# Shaping a minibinder for a conjugal transfer protein

The surface covered by this binder was a largely hydrophobic patch, formed by several helices and the loops beside them, with serines and exposed backbone offering hydrogen bonds along its edges. It belonged to our target, a conjugal transfer protein from Pseudomonadota.

The target's sequence: MKKYLLAGLISSAWSTDIDILNYVQRCSPTVAPSTMIAIIKTESNYNPLAININNKGQRLLYQAKSTEQAVAWVNYLENHNYNFDVGLGQVNIKNIKKYGYHARDMLEPCLNLKIAGHILTKNYAAAKNVSSSSGDALLKAISAYNTGNYRSGFNNGYVKKVVYNAKNSAIKQIAQK

The starting design, a helical minibinder of 63 residues: MREGLKRLSKEDREILEKVIKESPLIAVVVIMKYKEKYKGDKELVKALEEQEKEETEKAFGGQ

Computed backbone of the complex, before any changes:
Amino acid sequence: MKKYLLAGLISSAWSTDIDILNYVQRCSPTVAPSTMIAIIKTESNYNPLAININNKGQRLLYQAKSTEQAVAWVNYLENHNYNFDVGLGQVNIKNIKKYGYHARDMLEPCLNLKIAGHILTKNYAAAKNVSSSSGDALLKAISAYNTGNYRSGFNNGYVKKVVYNAKNSAIKQIAQK
Amino acid sequence: MREGLKRLSKEDREILEKVIKESPLIAVVVIMKYKEKYKGDKELVKALEEQEKEETEKAFGGQ
């Protein structure tokens, strides 16, 4: 049983999508805003405090409701060697450590987006060497962002979900309203 | 729009023009579908590949 904490209510309390666009433009400049926005919609639904455990059979029942709670959760998970993803781009603890940070640092939107953008850009550069076209390399980079390989993100529906969210981004909804 | 893309059907051309304005990522996906749909038209496929590269550069060009 000890696999789950009960799911809490999901809160989308962010008051302005303009703040997300500003962060993306400033903090992930090597990735087009519409692409990065689609990824963070898919990964965290724009929640800078999002935390997801990747260990088999384990998950949080609810997301953090404050920065203080999120910091407490990621410190605990890091200290107990959990595999987990943090923040807007759901950056994995292995990458967080690789770049010399602690999990709590990824709760800051700008740093999270900087690292997420760097990972995606490196994935694209590597994918160009094994891709039939530039668009194929782009989609492989998105697959690898989720799964670490060029195929599994297609098979699990991740790439399709990112593409879907690109069309329905909160920025486009606001612009049409 | 690239001259070679005028070889698309009117319907497909209008869709492509719309998605190019909406998102480089969506545009790339549509172009890749059209490359398969029109694979027998080498001139059109070449124009689609050129457009695909442009949209991908927008996706990673930063602005």
């Amino acid at each position: 049983m000890k696999k789950y904490l009960l799911a809490g209510l999901i809160s989308s309390a962010w008051s302005t999508d303009i703040d997300i666009l500003n962060y993306v433009q400033r903090c992930s400049p090597t990735v087009a805003p519409s692409t990065m926005i689609a990824i963070i919609k898919t990964e965290s639904n724009y929640n800078p405090l999002a935390i997801n455990i990747n260990n088999k059979g384990q998950r949080l029942l609810y997301q953090a409701k404050s920065t203080e709670q999120a910091v407490a959760w990621v410190n605990y998970l890091e200290n107990h060697n959990y595999n987990f993803d943090v923040g807007l781009g759901q950056v994995n603890i292995k990458n967080i450590k690789k770049y010399g940070y602690h999990a709590r640092d990824m709760l800051e939107p700008c740093l999270n987006l900087k690292i997420a953008g760097h990972i995606l850009t490196k994935n694209y550069a590597a994918a160009k060497n094994v891709s039939s076209s530039s668009g194929d390399a782009l989609l492989k980079a998105i697959s690898a962002y989720n799964t670490g390989n060029y195929r599994s993100g297609f098979n699990n529906g991740y790439v399709k979900k990112v593409v879907y969210n690109a069309k329905n981004s909160a920025i486009k909804q606001i612009a049409q309203k | 729009m690239r001259e070679g893309l005028k070889r698309l059907s009117k319907e497909d051309r209008e869709i492509l023009e719309k998605v190019i304005k909406e998102s480089p990522l969506i545009a790339v996906v549509v172009i890749m579908k059209y490359k398969e749909k029109y694979k027998g038209d080498k001139e059109l496929v070449k124009a689609l590949e050129e457009q695909e590269k442009e949209e991908t550069e927008k996706a990673f060009g930063g602005q």

The binder met this patch with its third and fourth helices. In each round, a script mutated the best design so far. Every structure and every effect on binding described here was predicted by computation, not measured.

## Round 1: V28T

We begin in the binder's third helix, where Val28 rested against the target's Gly135 and Leu138. Changing it to threonine was predicted to strengthen binding, and V28T was carried forward.

Thr28 kept only the Gly135 contact, while the binder's Thr56 gained a hydrogen bond to target Tyr124 and packing against target Leu138. Threonine has nearly the shape of valine, so it may have allowed a favorable resettling, although some packing elsewhere was lost.

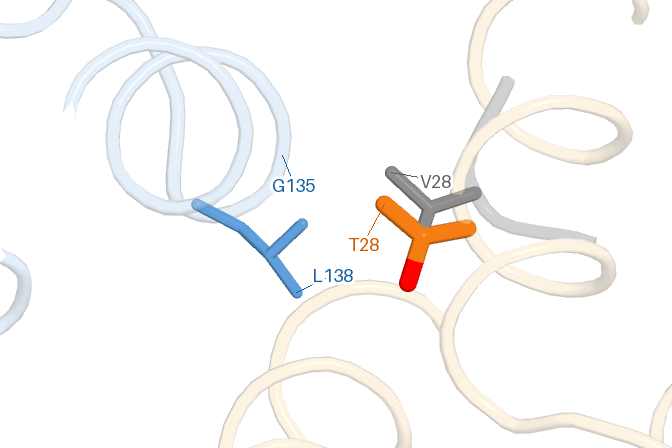
V28T, with the old side chain in gray, the new one in orange, and the target's Gly135 and Leu138 in blue. In every panel, a dashed line is a polar contact in that particular model; only those that persist from model to model count as bonds in the text.

## Round 2: E52D

In the fourth helix, the binder's Glu52 hydrogen-bonded to the target's Ser133 and to the backbone of its Gly135. With aspartate there, computed binding went down sharply.

The binder no longer had a reliable predicted placement. Aspartate keeps the charge but is one carbon shorter, which suggests that those hydrogen bonds depended on reach.

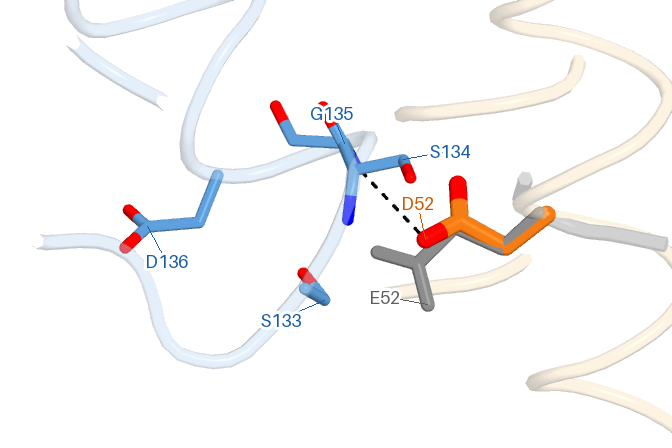
E52D beside the target's Ser133, Ser134, Gly135 and Asp136.

## Round 3: T56W

The binder's Thr56 hydrogen-bonded to the target's Tyr124 and Ser134 and also lay against its Leu138. Tryptophan in its place was predicted to destabilize the complex severely.

No dependable arrangement of the two proteins emerged. The large ring probably could not fit where threonine had sat, and it also removed the hydrogen-bonding hydroxyl.

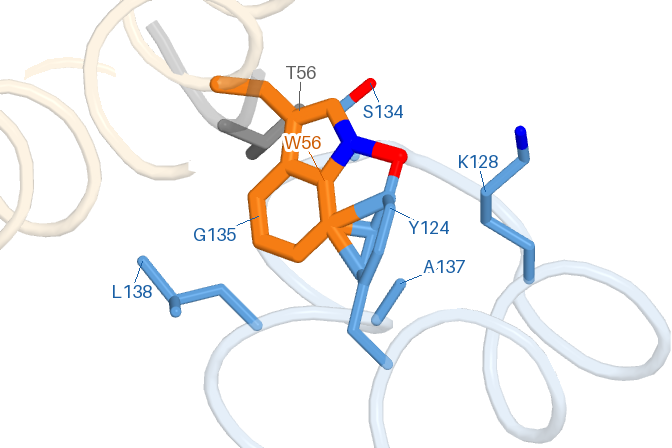
T56W among target residues including Tyr124, Ser134 and Leu138.

## Round 4: K35A

Lys35, in the binder's third helix, only grazed the target's Ser133. Trimmed to alanine, it gave a design that underperformed in silico.

Ala35 made no lasting contact, and the binder's Phe60 traded target Ala141 for Thr121. These small shifts did not clearly explain the loss.

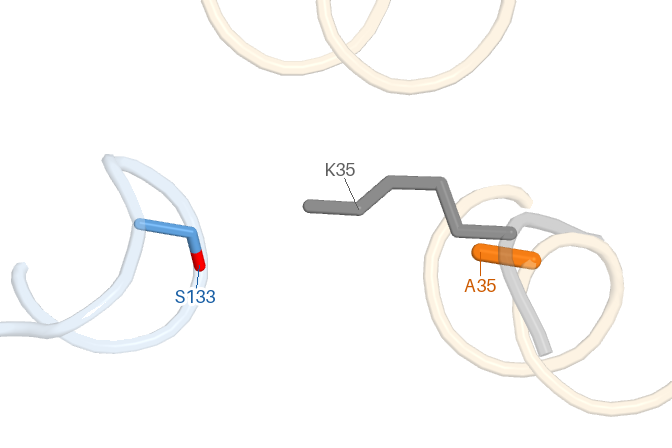
K35A near the target's Ser133.

## Round 5: G61L

At the end of the fourth helix, the binder's Gly61 shared a backbone hydrogen bond with the target's Thr30. Leucine here was predicted to diminish binding greatly.

Leu61 merely brushed target Pro29 and Thr30, without that bond, and the binder's Glu57 lost its links to target Tyr124 and Lys128. Glycine may have permitted a backbone shape that leucine could not easily adopt.

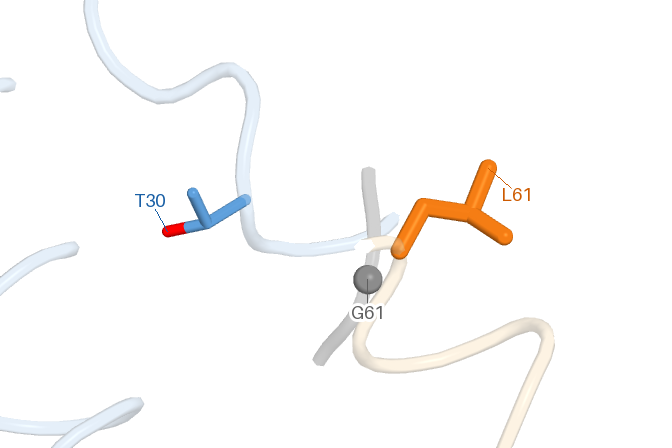
G61L next to the target's Thr30.

## Round 6: F60H

The binder's Phe60 occupied a pocket lined by the target's Val31, Thr35, Leu120, Tyr124, Leu138, Ala141 and Ile142. Mutation to histidine was predicted to weaken binding.

His60 packed against Tyr124 alone, and contacts gained elsewhere did not compensate. A smaller, more polar ring was probably a poor match for so greasy a hollow.

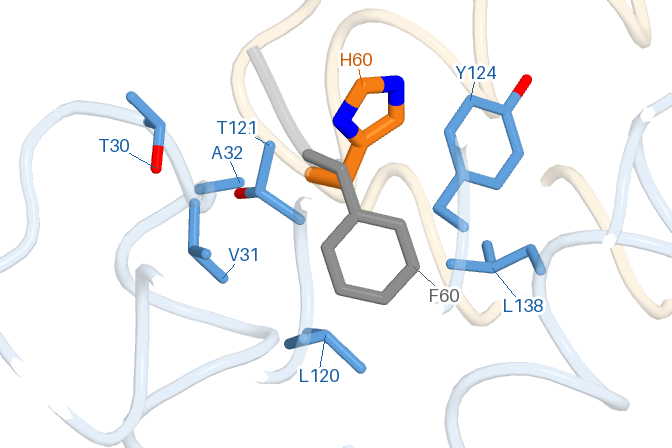
F60H with target residues including Val31, Leu120, Tyr124 and Leu138.

## Round 7: T28Y

Back in the third helix, the binder's Thr28, which touched the target's Gly135, became tyrosine. Computed binding fell steeply.

The binder could not be placed with confidence. Glycine has no side chain and lets a neighboring helix come very close, so there was likely room for valine or threonine but not for an aromatic ring.

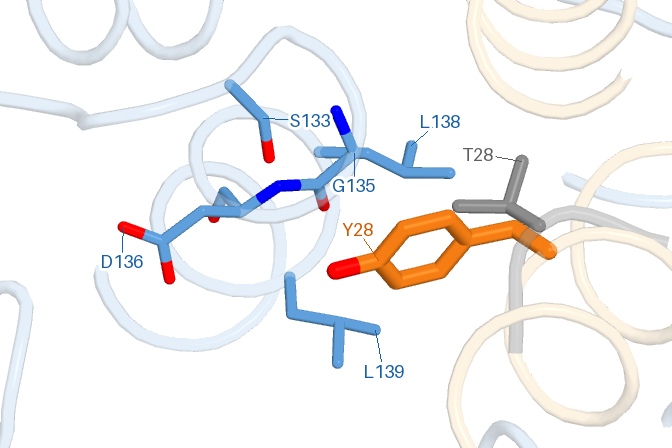
T28Y with target residues including Gly135, Leu138 and Leu139.

## Round 8: E22D and V29E

The binder's Glu22, in the second helix, lay against target Ile174, and its Val29, in the third, against target Val163. Changing them to aspartate and glutamate, respectively, was predicted to weaken binding greatly.

Asp22 only skimmed target Ser34. Glu29 formed a salt bridge with target Lys167, but both it and the binder's Ile26 lost touch with Val163. The ion pair may not have repaid the lost hydrophobic packing, though neither mutation was tested alone.

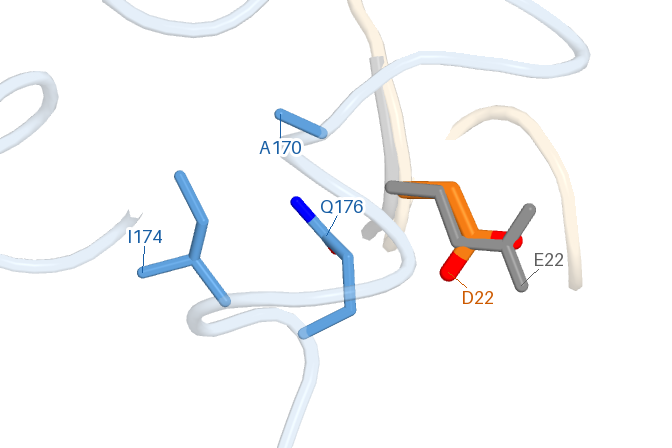
E22D with the target's Ala170, Ile174 and Gln176.

## Round 9: M32E and F60Y

Here glutamate replaced the binder's Met32, which covered target Gly135 and Leu139, and tyrosine replaced its Phe60 in the pocket by target Leu120. The pair underperformed by a wide margin in silico.

There was no trustworthy model of the complex to inspect. Both mutations brought polar groups to nonpolar surfaces, so either or both could have been responsible.

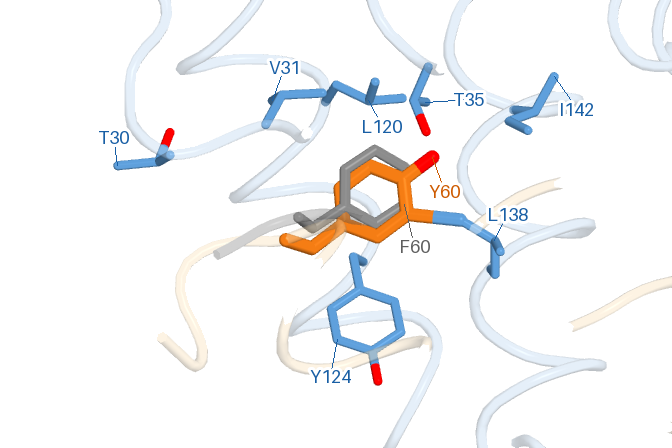
F60Y amid target residues including Val31, Leu120, Tyr124 and Ile142.

## Round 10: E52N and F60H

Asparagine took the place of the binder's Glu52, partner to target Ser133 and Gly135, while histidine again replaced its pocket-filling Phe60. Together they were predicted to destabilize the complex severely.

No reliable binding mode was found. F60H alone had been less damaging, which suggests that the shorter, uncharged Asn52 added to the harm.

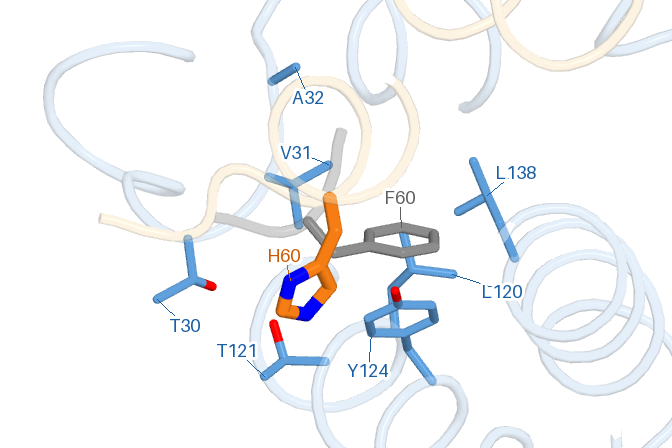
F60H shown with the target's Val31, Leu120, Tyr124 and Leu138, among others.

## Round 11: P24Y

Near the start of the third helix, the binder's Pro24 leaned on the target's Ala32. With tyrosine there, computed binding went down a long way.

Tyr24 still met Ala32, but the target's Tyr124 lost its packing with binder Thr56 and its hydrogen bond with binder Glu57. Exchanging a compact, rigid proline for a bulky ring may have shifted how both helices sat.

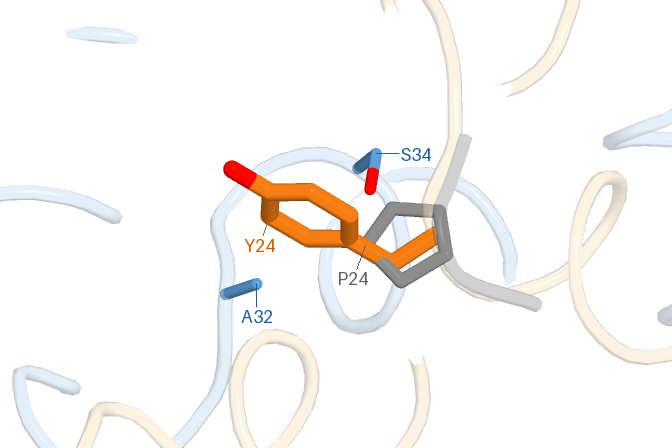
P24Y beside the target's Ala32 and Ser34.

## Round 12: E57S and F60M

The best design so far still carried only V28T. Its Glu57 made a hydrogen bond to target Tyr124 and a salt bridge with target Lys128, and its Phe60 filled the hydrophobic pocket. Serine at 57 with methionine at 60 was predicted to boost binding, and both were kept.

Ser57 had no persistent contact, while Met60 nestled against the target's Leu120, Thr121, Tyr124 and Leu138. The binder's Leu25, Val29 and Met32 gained packing on target Leu138, Leu139 and Asp136, respectively. Perhaps a flexible, nonpolar side chain let the third helix settle closer, but the credit could not be divided between the mutations.

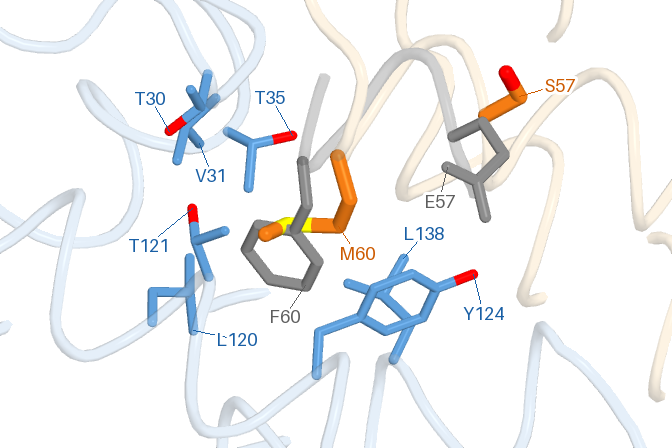
F60M and E57S with target residues including Leu120, Thr121, Tyr124 and Leu138.

## Round 13: A59L

The binder's Ala59, in the fourth helix, formed a backbone hydrogen bond with the target's Ala32. Leucine at this position was predicted to diminish binding sharply.

Leu59 kept the bond and reached target Leu138, but the binder's Thr56 lost its own contact with that residue. The long side chain may have crowded its neighbor away.

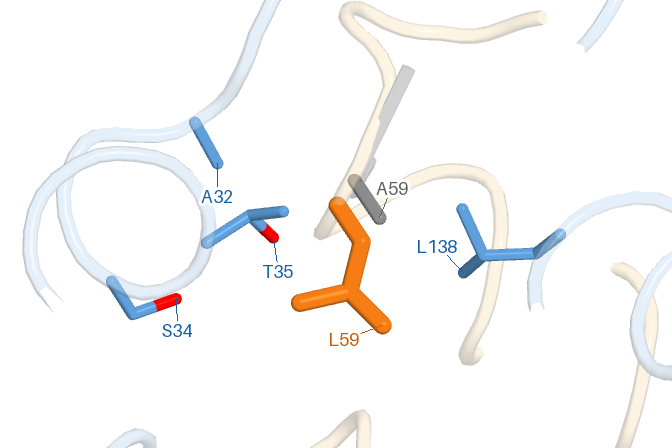
A59L with the target's Ala32, Ser34, Thr35 and Leu138.

## Round 14: E52F and K53L

The binder's Glu52, bonded to target Ser133 and Gly135, became phenylalanine, and its Lys53, in faint contact with target Ser134, became leucine. In silico, this design greatly underperformed the best design so far.

Its position on the target was left uncertain. Phenylalanine cannot make glutamate's hydrogen bonds, which offers a plausible cause, although K53L may have contributed.

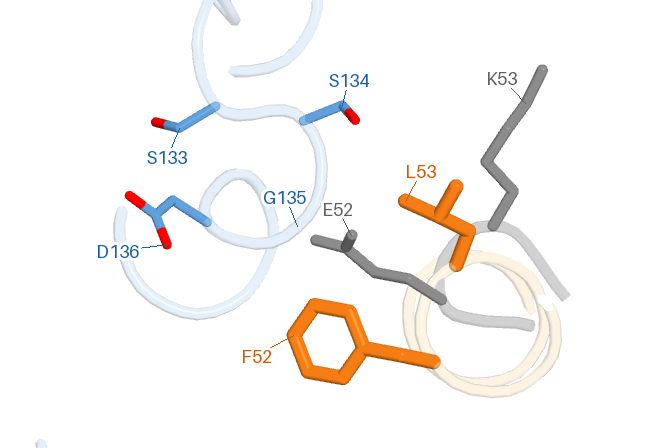
E52F and K53L alongside the target's Ser133, Ser134, Gly135 and Asp136.

## Round 15: A59V

The binder's Ala59, with its backbone bond to target Ala32, now became valine. This mutation was predicted to stabilize the complex, and it was carried forward.

Val59 preserved the bond and added packing against the target's Thr35 and Leu138, with no contacts lost elsewhere. Shorter than leucine, valine apparently filled the space without displacing the binder's Thr56.

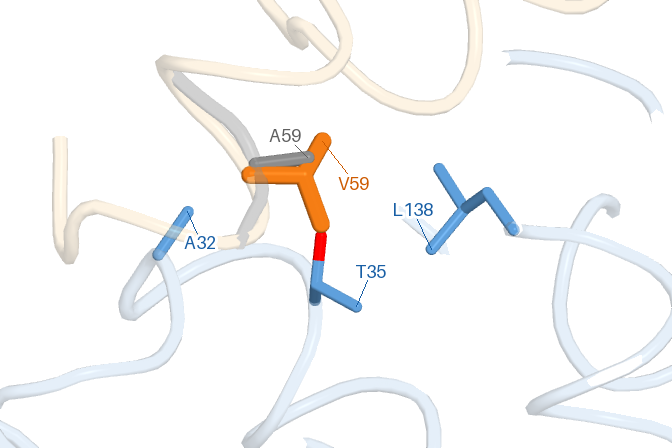
A59V with the target's Ala32, Thr35 and Leu138.

## Round 16: V29Y and M60N

Tyrosine replaced the binder's Val29, which touched target Val163, and asparagine replaced its Met60, which sat against target Leu120, Thr121, Tyr124 and Leu138. Computed binding dropped steeply.

The prediction gave no convincing complex. A polar amide probably suited the pocket poorly, as histidine had, and tyrosine may have been too bulky at 29, but the effects could not be separated.

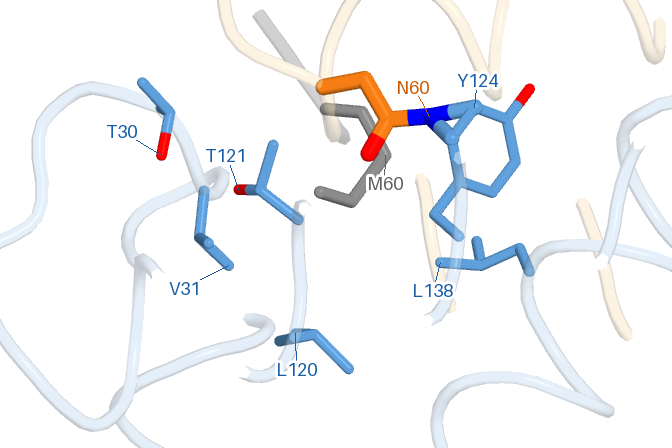
M60N among target residues including Leu120, Thr121, Tyr124 and Leu138.

## Round 17: E52P

The binder's Glu52, still hydrogen-bonded to target Ser133 and Gly135, was changed to proline. This was predicted to weaken binding drastically.

Once more, no reliable placement emerged. Proline can distort a helix, but every design that replaced Glu52 fared similarly, so losing its long, hydrogen-bonding side chain may have been enough.

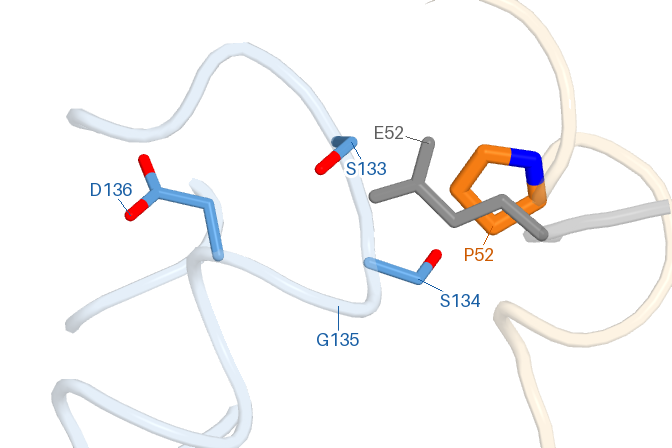
E52P near the target's Ser133, Ser134, Gly135 and Asp136.

## The best design and what the target favored

The best design overall came from round 15 and combined V28T, E57S, A59V and F60M. It far outperformed the starting design in silico, and its interface was predicted with confidence.

Its sequence: MREGLKRLSKEDREILEKVIKESPLIATVVIMKYKEKYKGDKELVKALEEQEKEETSKVMGGQ

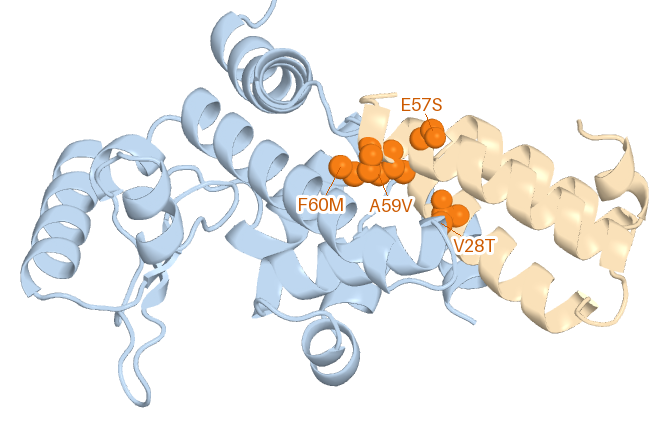
The whole final complex, with the target in pale blue, the binder in pale orange, and side chains that differ from the start as orange spheres.

So what did this target want from a binder? Along the binder's third helix, the predictions favored a nonpolar face of Leu25, Ile26, Val29 and Met32 over the target's Leu138, Leu139, Ile142 and Val163, with a small threonine at binder position 28 facing target Gly135.

Along the fourth helix, they favored glutamate at 52 to reach target Ser133 and the Gly135 backbone, and threonine at 56 to bond with target Ser134. Valine suited binder position 59 better than alanine or leucine. Position 60 did best with a hydrophobic side chain, particularly methionine paired with serine at 57, a combination in which the salt bridge to target Lys128 was dispensable. Backbone hydrogen bonds from the binder's Val59 and Gly62 to the target's Ala32 and Thr30 completed the interface.

The predictions also favored keeping the binder's Pro24, Lys35 and Gly61. They argued against replacing its Glu52, against bulky side chains at 28, 56 and 59, and against polar ones at 60. Less certainly, since the evidence came from paired mutations, they argued against negative charge at 29 and 32.